Student: The site on this target, the SirB1 N-terminal domain-containing protein from Actinomycetota, mixes greasy helical surface with arginines and acidic residues. How does a helical minibinder cover the one while accommodating the other?

The target sequence is MDVFREFAQLMADRGVEPQLDLACALISNAGDPTHSVDSVLAAVDKISKEVIADDVPSMMKVLFSPREFFGNSMNYDDPANSLLGNVIESKLGIPISLSVLALSVAERKGFSMFGVGMPGHYLCATIAANGDPVYFDPFHGSGTLTASDCRSLYEGLTGLANWSGEFLNPATSRLTVIRILANLKSIYRRKGDVEGIRWVMRMRLAIPEIAASETTEFARLVRGSN

The starting binder is MSKEMKILDILVDFAEYSLIVADVKIENAKKKGNKNVKIAEDLYNELSEVYDILKDEYNETVGDNVGMTEEELIDYGDQIEELYLSLIKVLEE

Structure prediction before any mutation:
Amino acid sequence: MDVFREFAQLMADRGVEPQLDLACALISNAGDPTHSVDSVLAAVDKISKEVIADDVPSMMKVLFSPREFFGNSMNYDDPANSLLGNVIESKLGIPISLSVLALSVAERKGFSMFGVGMPGHYLCATIAANGDPVYFDPFHGSGTLTASDCRSLYEGLTGLANWSGEFLNPATSRLTVIRILANLKSIYRRKGDVEGIRWVMRMRLAIPEIAASETTEFARLVRGSN
Amino acid sequence: MSKEMKILDILVDFAEYSLIVADVKIENAKKKGNKNVKIAEDLYNELSEVYDILKDEYNETVGDNVGMTEEELIDYGDQIEELYLSLIKVLEE
């Protein structure tokens, strides 16, 4: 109850960006109560102190080396891959959760990074000294990507020819939180995990951008519960 | 679980969490001087009454023997949806 109310307070005003790692720690506790909000945030603090890096590219090399954080291709549909506490514990995640970790460490180090909500594969980015964006895909490794590399990744993953440069626009923290919860809801739905669907729907009710549609979906759930 | 017990369990959950969100929004609306706070509080109280009815039935149910019909439970779901969406709309902006 306290975690849900705190999340509702954090997300209540669609004009205000939440602290991203706090929002994700609240989601993580809702999905796995063994990882308290404070313990998740303390773990991000610890990682940030242990990473020695002068810039974003060097930070990404330390965080996403083969011996550190990595994409969970073997168990991609494990809901734990979306829960920040579980990601930190296992060192495995999906594109969006690994990007949240990167963004959270960058913030603590005073580095400028932003999320990139590319359809099908979330990324993160920084602005290089020459003013050009540089992209990263922590799911597949620590290397840098150009916009052209991102397009190739998109086309390879989706098989679609509908690329738009707008796919690389910065993602807000609000949109990132919404996408994490949408991904979790989809995973729990595919697994038939009723309790997982339920806690995710609770959190989505608290987000003004989607509350109306979630309320209607909940009412339909009652009518179609047979 | 019976069909009625599954629905009742969902409804209690939905009403409870809708009330928590509504309370947060009313609290914020008061801080901002929203002119519709009293209307939102009245809607909150109506939603709270629906919650109390459903919660009492949930707590009184032994096994799968719910004392409400599926039709009655669906009606409560429609009431929760209407009350919550009206409250959110009244405080919008």
């Amino acid at each position: 109850m306290d975690v849900f109310r705190e999340f509702a307070q954090l997300m209540a005003d669609r004009g205000v960006e939440p602290q991203l790692d706090l929002a994700c720690a609240l989601i993580s506790n809702a999905g796995d109560p063994t990882h308290s909000v404070d313990s998740v945030l303390a773990a991000v603090d610890k990682i940030s102190k242990e990473v020695i890096a002068d810039d974003v590219p060097s930070m990404m090399k330390v965080l996403f080396s083969p011996r550190e954080f990595f994409g969970n291709s073997m168990n991609y549909d494990d809901p734990a891959n979306s829960l920040l506490g579980n990601v930190i514990e296992s060192k495995l995640g999906i594109p969006i959760s690994l990007s949240v970790l990167a963004l959270s460490v960058a913030e603590r180090k005073g580095f400028s990074m932003f999320g990139v909500g590319m359809p099908g594969h979330y990324l993160c980015a920084t602005i290089a000294a020459n003013g050009d964006p540089v992209y990263f895909d922590p799911f597949h490794g620590s290397g840098t990507l150009t916009a052209s590399d991102c397009r190739s990744l998109y086309e390879g993953l989706t098989g679609l020819a509908n690329w738009s440069g707008e796919f690389l626009n910065p993602a807000t923290s609000r949109l990132t939180v919404i996408r994490i919860l949408a991904n979790l809801k989809s995973i729990y739905r595919r697994k038939g995990d009723v309790e997982g669907i339920r806690w995710v729907m609770r959190m989505r009710l608290a987000i003004p951008e989607i509350a109306a549609s979630e309320t209607t979906e909940f009412a339909r759930l009652v009518r179609g519960s047979n | 679980m019976s069909k009625e017990m599954k629905i009742l369990d969902i409804l209690v959950d939905f009403a409870e969490y809708s009330l928590i969100v509504a309370d947060v929004k009313i609290e914020n609306a008061k801080k901002k001087g929203n002119k519709n706070v009293k209307i939102a509080e009245d809607l909150y109280n109506e939603l709270s009454e629906v919650y109390d009815i459903l919660k009492d039935e949930y707590n009184e149910t032994v096994g799968d023997n719910v004392g409400m019909t599926e039709e009655e439970l669906i009606d409560y779901g429609d009431q929760i949806e209407e009350l919550y969406l009206s409250l959110i709309k009244v405080l919008e902006e």

Tutor: We can follow that round by round. All structures and outcomes here come from prediction, not from laboratory measurement.

Student: The first mutation is I10V, in binder helix 1, where isoleucine rests against the target's F218 and L221.

Tutor: It ranks far lower than the start, with no reliable bound arrangement. Valine is a carbon shorter and may not reach that hydrophobic patch.

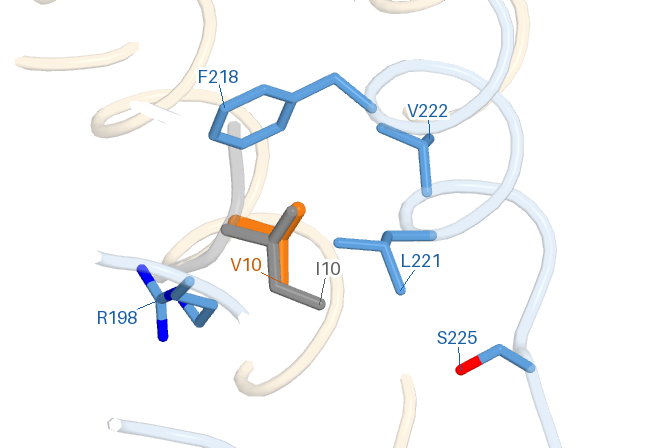
I10V near target F218, L221 and V222, with the old side chain gray, the new one orange and target residues blue. Dashes in these pictures mark polar contacts in a single prediction; a bond that most other predictions lack is treated as absent in the text.

Student: What about V24A? That helix 1 valine lies against target R5, A8 and Q9.

Tutor: This scores far below the start, and the binder's placement becomes uncertain. Valine's methyl groups probably fill space that alanine leaves empty.

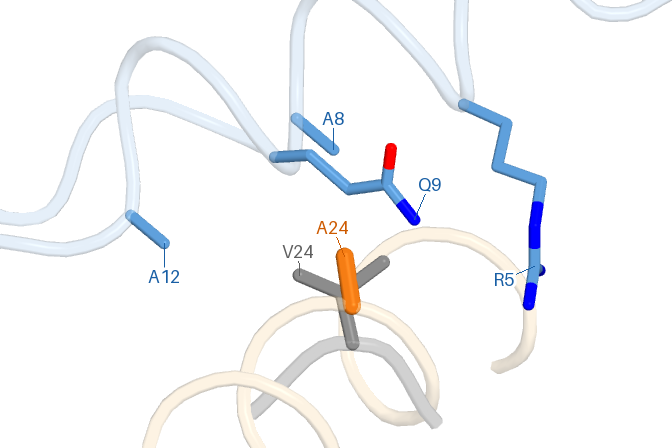
V24A with target R5, A8 and Q9.

Student: And I10L, back at the isoleucine touching F218 and L221?

Tutor: It ranks far higher and becomes the working design. Leucine keeps both partners and adds target V222. Since the isomers are equal in size, branching farther from the backbone likely gives the better fit.

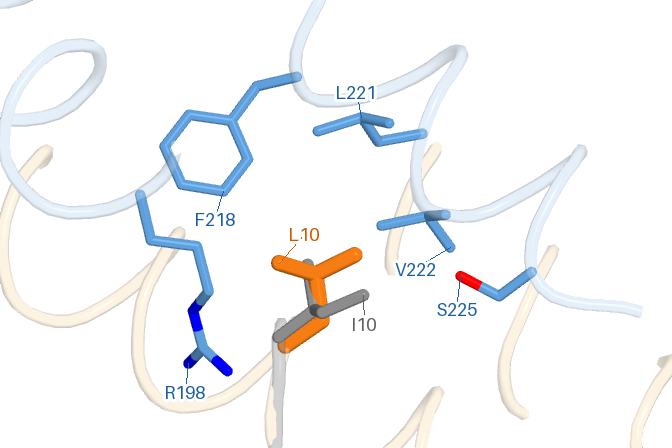
I10L with target F218, L221 and V222.

Student: In helix 3, E81 hydrogen-bonds to target T216, touches A219 and pairs with R223. What does E81N do?

Tutor: It scores far below the working design, and no dependable complex emerges. Shorter and uncharged, asparagine probably provides neither the salt bridge nor the packing.

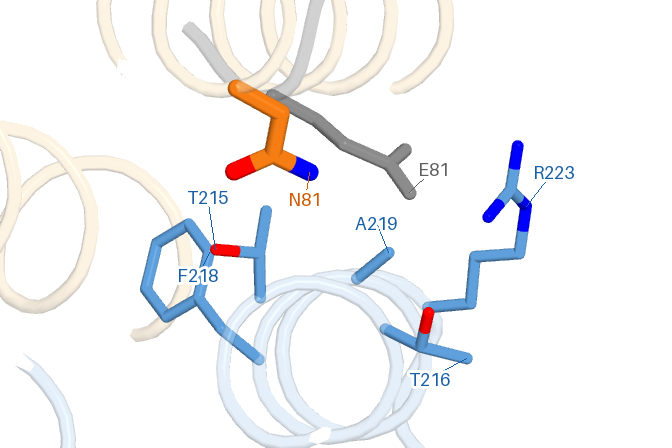
E81N with target T216, A219 and R223.

Student: E27, on helix 1, forms a salt bridge with target R5. How does E27Q fare?

Tutor: It ranks lower. Glutamine finds no lasting partner, and binder V24 loses R5 too. Loosening around that arginine may contribute, though this doesn't show that the charge is required.

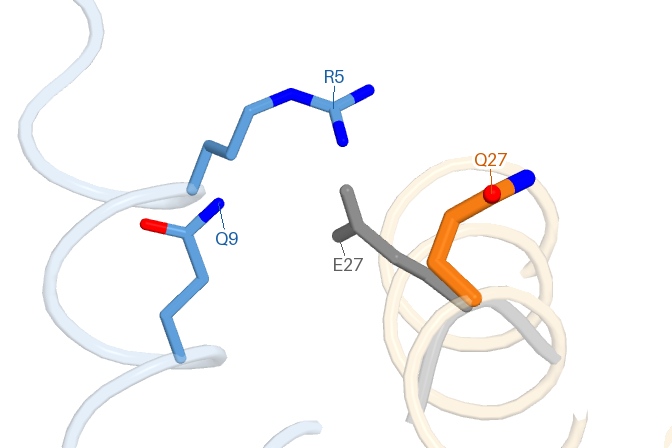
E27Q with target R5 and Q9.

Student: Next is K25F, where the helix 1 lysine only grazes target A12 and P208.

Tutor: That scores above the working design and replaces it. The ring settles against A12, A206 and P208, while binder V21 gains target L205 and I88 gains A211. These small nonpolar residues plausibly suit a ring better than a charged chain.

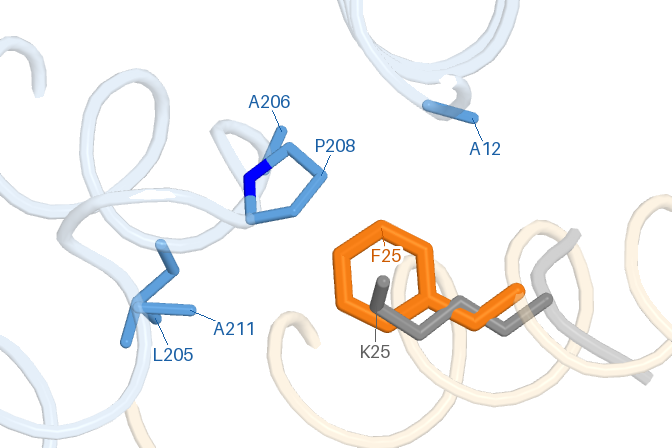
K25F with target A12, A206 and P208.

Student: Then F25Y+E81L? F25 covers A12, A206 and P208, while E81 contacts T215, T216, A219 and R223.

Tutor: The pair ranks lower. Tyrosine keeps A12 and P208 and hydrogen-bonds to the backbone of A206. Leucine lies against T215, F218 and A219 but gives up glutamate's polar bonds. That loss could be the cost, but neither mutation is isolated.

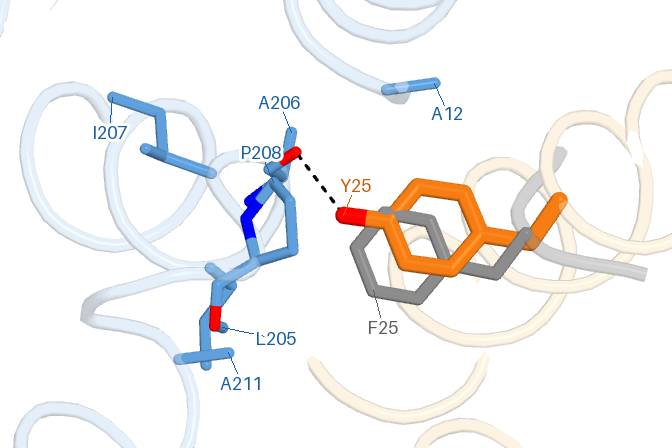
F25Y with target A12, A206 and P208.

Student: D23 on helix 1 also pairs with target R5. What happens with D23W?

Tutor: The ranking hardly moves, so D23 stays. Tryptophan makes no persistent contact, and E27's bridge to R5 also disappears. Those ion pairs seem dispensable here, perhaps because water competes for them.

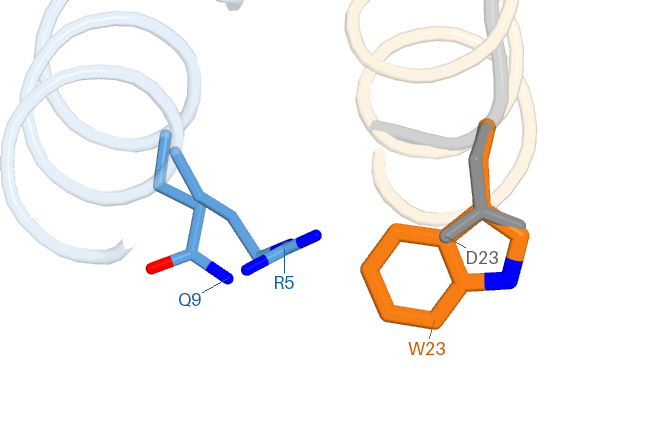
D23W with target R5 and Q9.

Student: How about F14V+L73K? F14 on helix 1 meets target T215, F218 and A219, and L73 on helix 3 just brushes V222.

Tutor: They score about level and aren't kept. Valine holds only F218, and lysine remains marginal. New contacts elsewhere, including binder L11 with F218, may offset the smaller side chain.

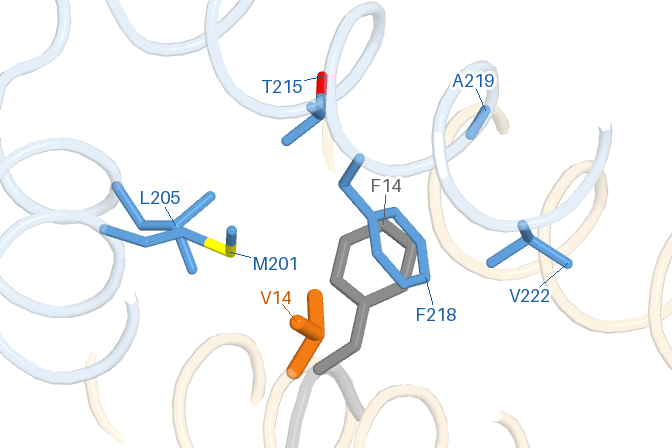
F14V with target T215, F218 and A219.

Student: Now L11A+N28L, both in helix 1. L11 touches target V222, and N28 skims A12 and D13.

Tutor: Together they rank higher, giving a new working design. Binder A11 meets F218, and L28 rests on the target's A12 and D13. Binder F14 gains M201 and L205, and I74 reaches V222, although F25 loses A206. Less bulk at one spot and more at another may seat the helix better, but the credit can't be divided.

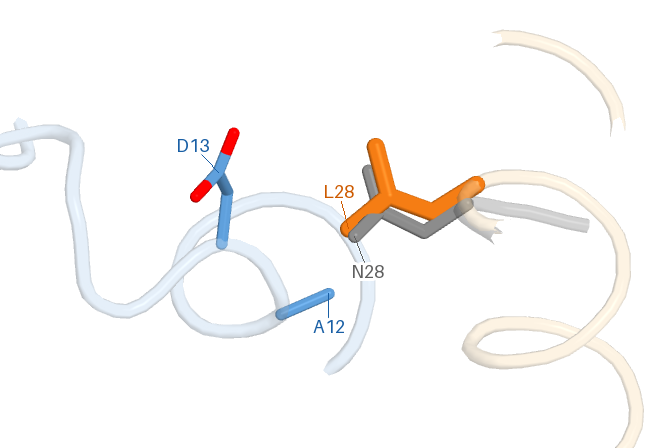
N28L with target A12 and D13.

Student: D78 in helix 3 makes a salt bridge with target R223. What of D78N?

Tutor: It scores about the same, and D78 remains. Asparagine hydrogen-bonds to R223, so a neutral polar partner appears sufficient.

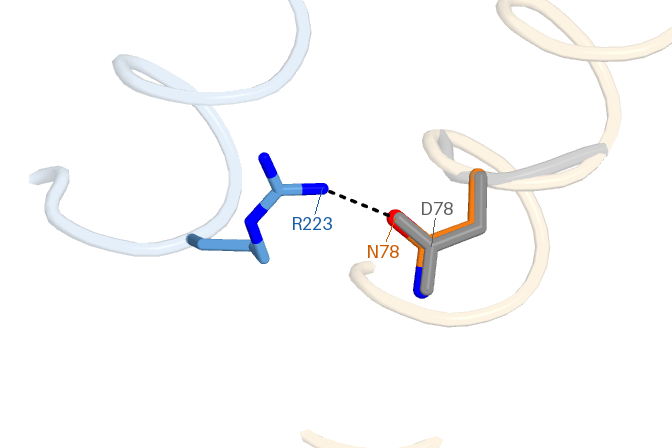
D78N with target R223.

Student: And E27M, at the glutamate paired with R5?

Tutor: The rank is essentially unchanged, so it isn't adopted. Methionine has no stable target contact. Glutamine lost the same bridge and ranked lower in an earlier design, so the contacts alone don't explain the difference.

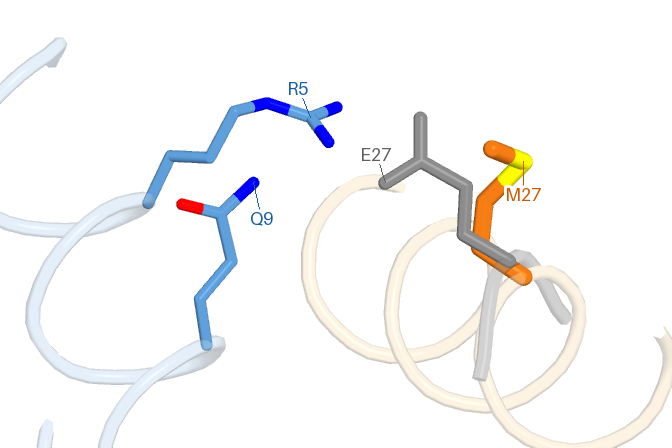
E27M with target R5 and Q9.

Student: F14 now touches target M201, L205, T215 and F218. Where does F14W land?

Tutor: About level, leaving F14 in place. Tryptophan hydrogen-bonds to T215 and lies against F218, A219 and V222. It seems to trade one nonpolar patch for another.

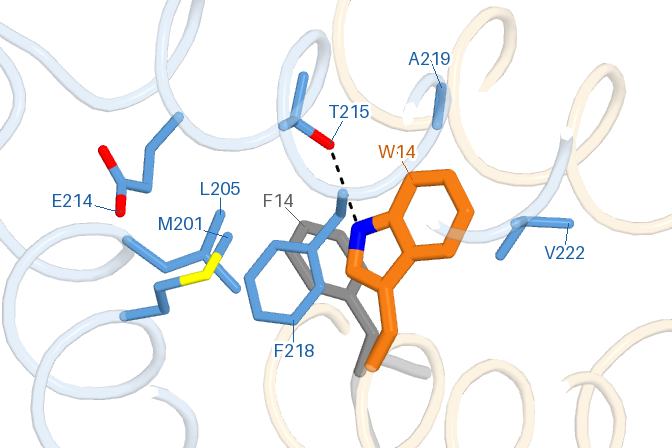
F14W with target T215, F218, A219 and V222.

Student: What about F25V, where the ring rests on target A12 and P208?

Tutor: It scores much like the working design, which stands. Valine makes no regular contact, so the ring seems to matter little at this stage.

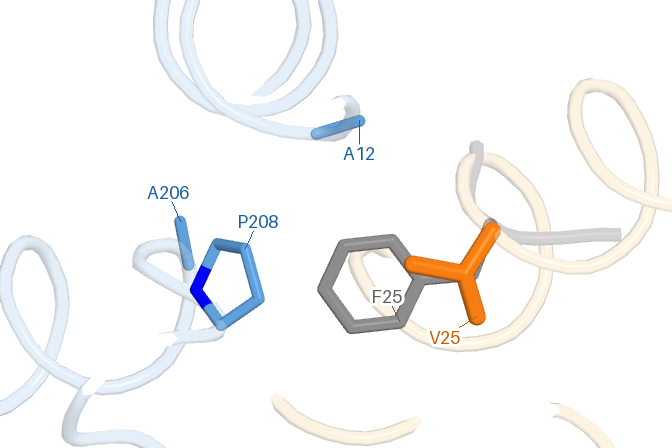
F25V with target A12 and P208.

Student: And F25A, at that same ring over A12 and P208?

Tutor: Again the ranking holds, and F25 stays. Alanine also loses touch with the target. Perhaps L28 now covers A12 well enough, or the earlier gain came partly from removing lysine.

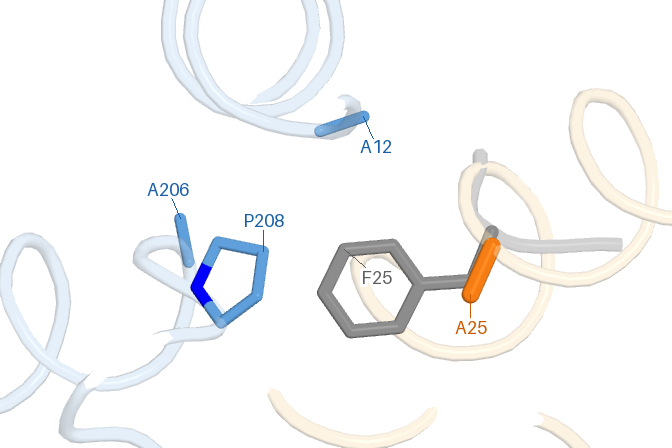
F25A with target A12 and P208.

Student: Does F25Q differ, putting an amide where the ring meets those residues?

Tutor: It ranks about the same and is set aside. Glutamine hydrogen-bonds to the backbone of target A12, suggesting that this edge accepts neutral polar groups too.

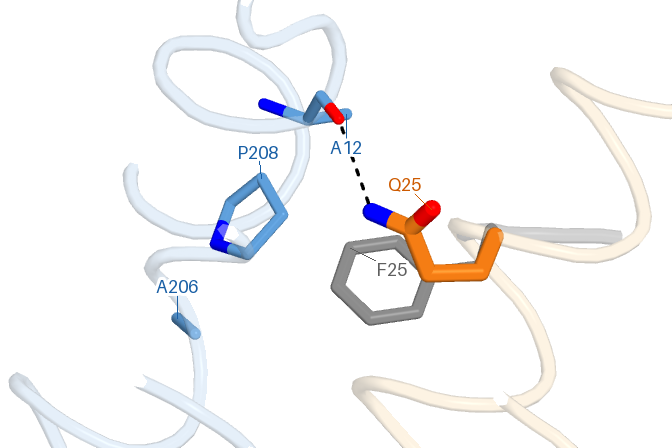
F25Q with target A12, A206 and P208.

Student: I20, in helix 1, sits against target F4 and R5. What does I20Y bring?

Tutor: It scores roughly even, so I20 is retained. Tyrosine only grazes D2 and R5, and binder V21 loses F4. F25 regains A206, which may compensate.

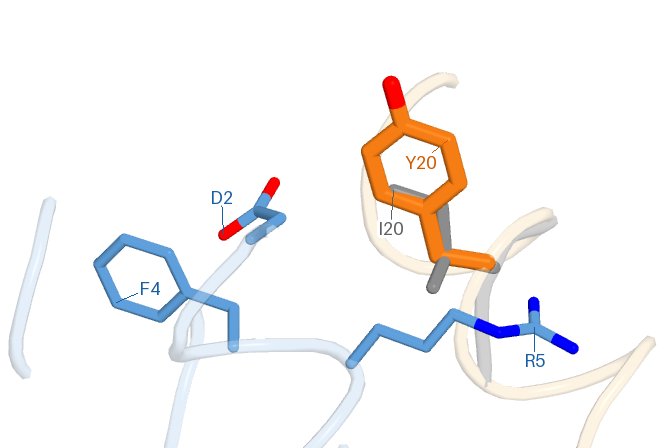
I20Y with target D2, F4 and R5.

Student: And L28H, where leucine lies on target A12 and D13?

Tutor: The rank is much the same, and L28 stays. Histidine touches both residues, so covering them may matter more than being strictly hydrophobic.

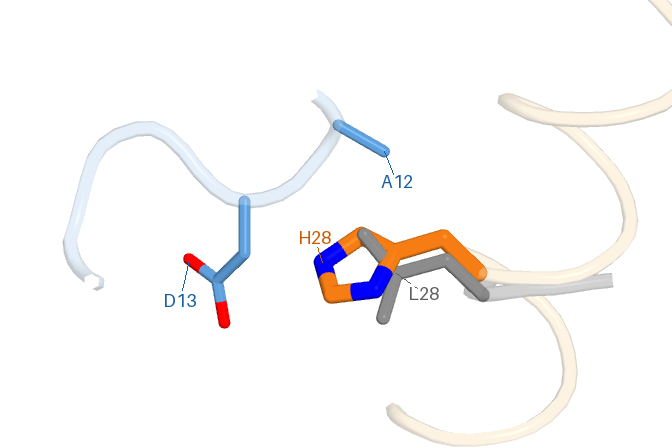
L28H with target A12 and D13.

Student: Which design is best overall?

Tutor: The one carrying I10L+L11A+K25F+N28L. It ranks far higher than the start, and its interface is confidently predicted.

Its sequence is MSKEMKILDLAVDFAEYSLIVADVFIELAKKKGNKNVKIAEDLYNELSEVYDILKDEYNETVGDNVGMTEEELIDYGDQIEELYLSLIKVLEE

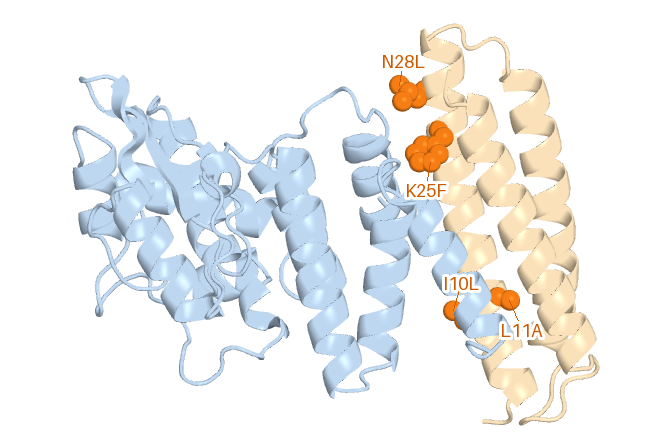
The final complex, with the target pale blue, the binder pale orange and side chains that differ from the start as orange spheres.

Student: So what does this target want from a binder?

Tutor: The predictions favor well-fitted nonpolar side chains along helix 1: leucine at binder position 10 against target F218 and L221, and valine at 24 against R5, A8 and Q9. On helix 3, they favor glutamate at 81, within reach of R223. Avoid shortening these, since valine at 10, alanine at 24 and asparagine at 81 each cost the modelled complex its reliability.

Alanine at 11 and leucine at 28 are favored as a pair. Position 25 prefers phenylalanine to lysine, but accepts smaller or polar neutral residues once that pair is present. Position 14 keeps a hydrophobic contact with F218 across several sizes, while extra bulk at 20 or 23 brings no predicted gain. The salt bridges from 23, 27 and 78 each appear replaceable, though glutamine at 27 is best avoided.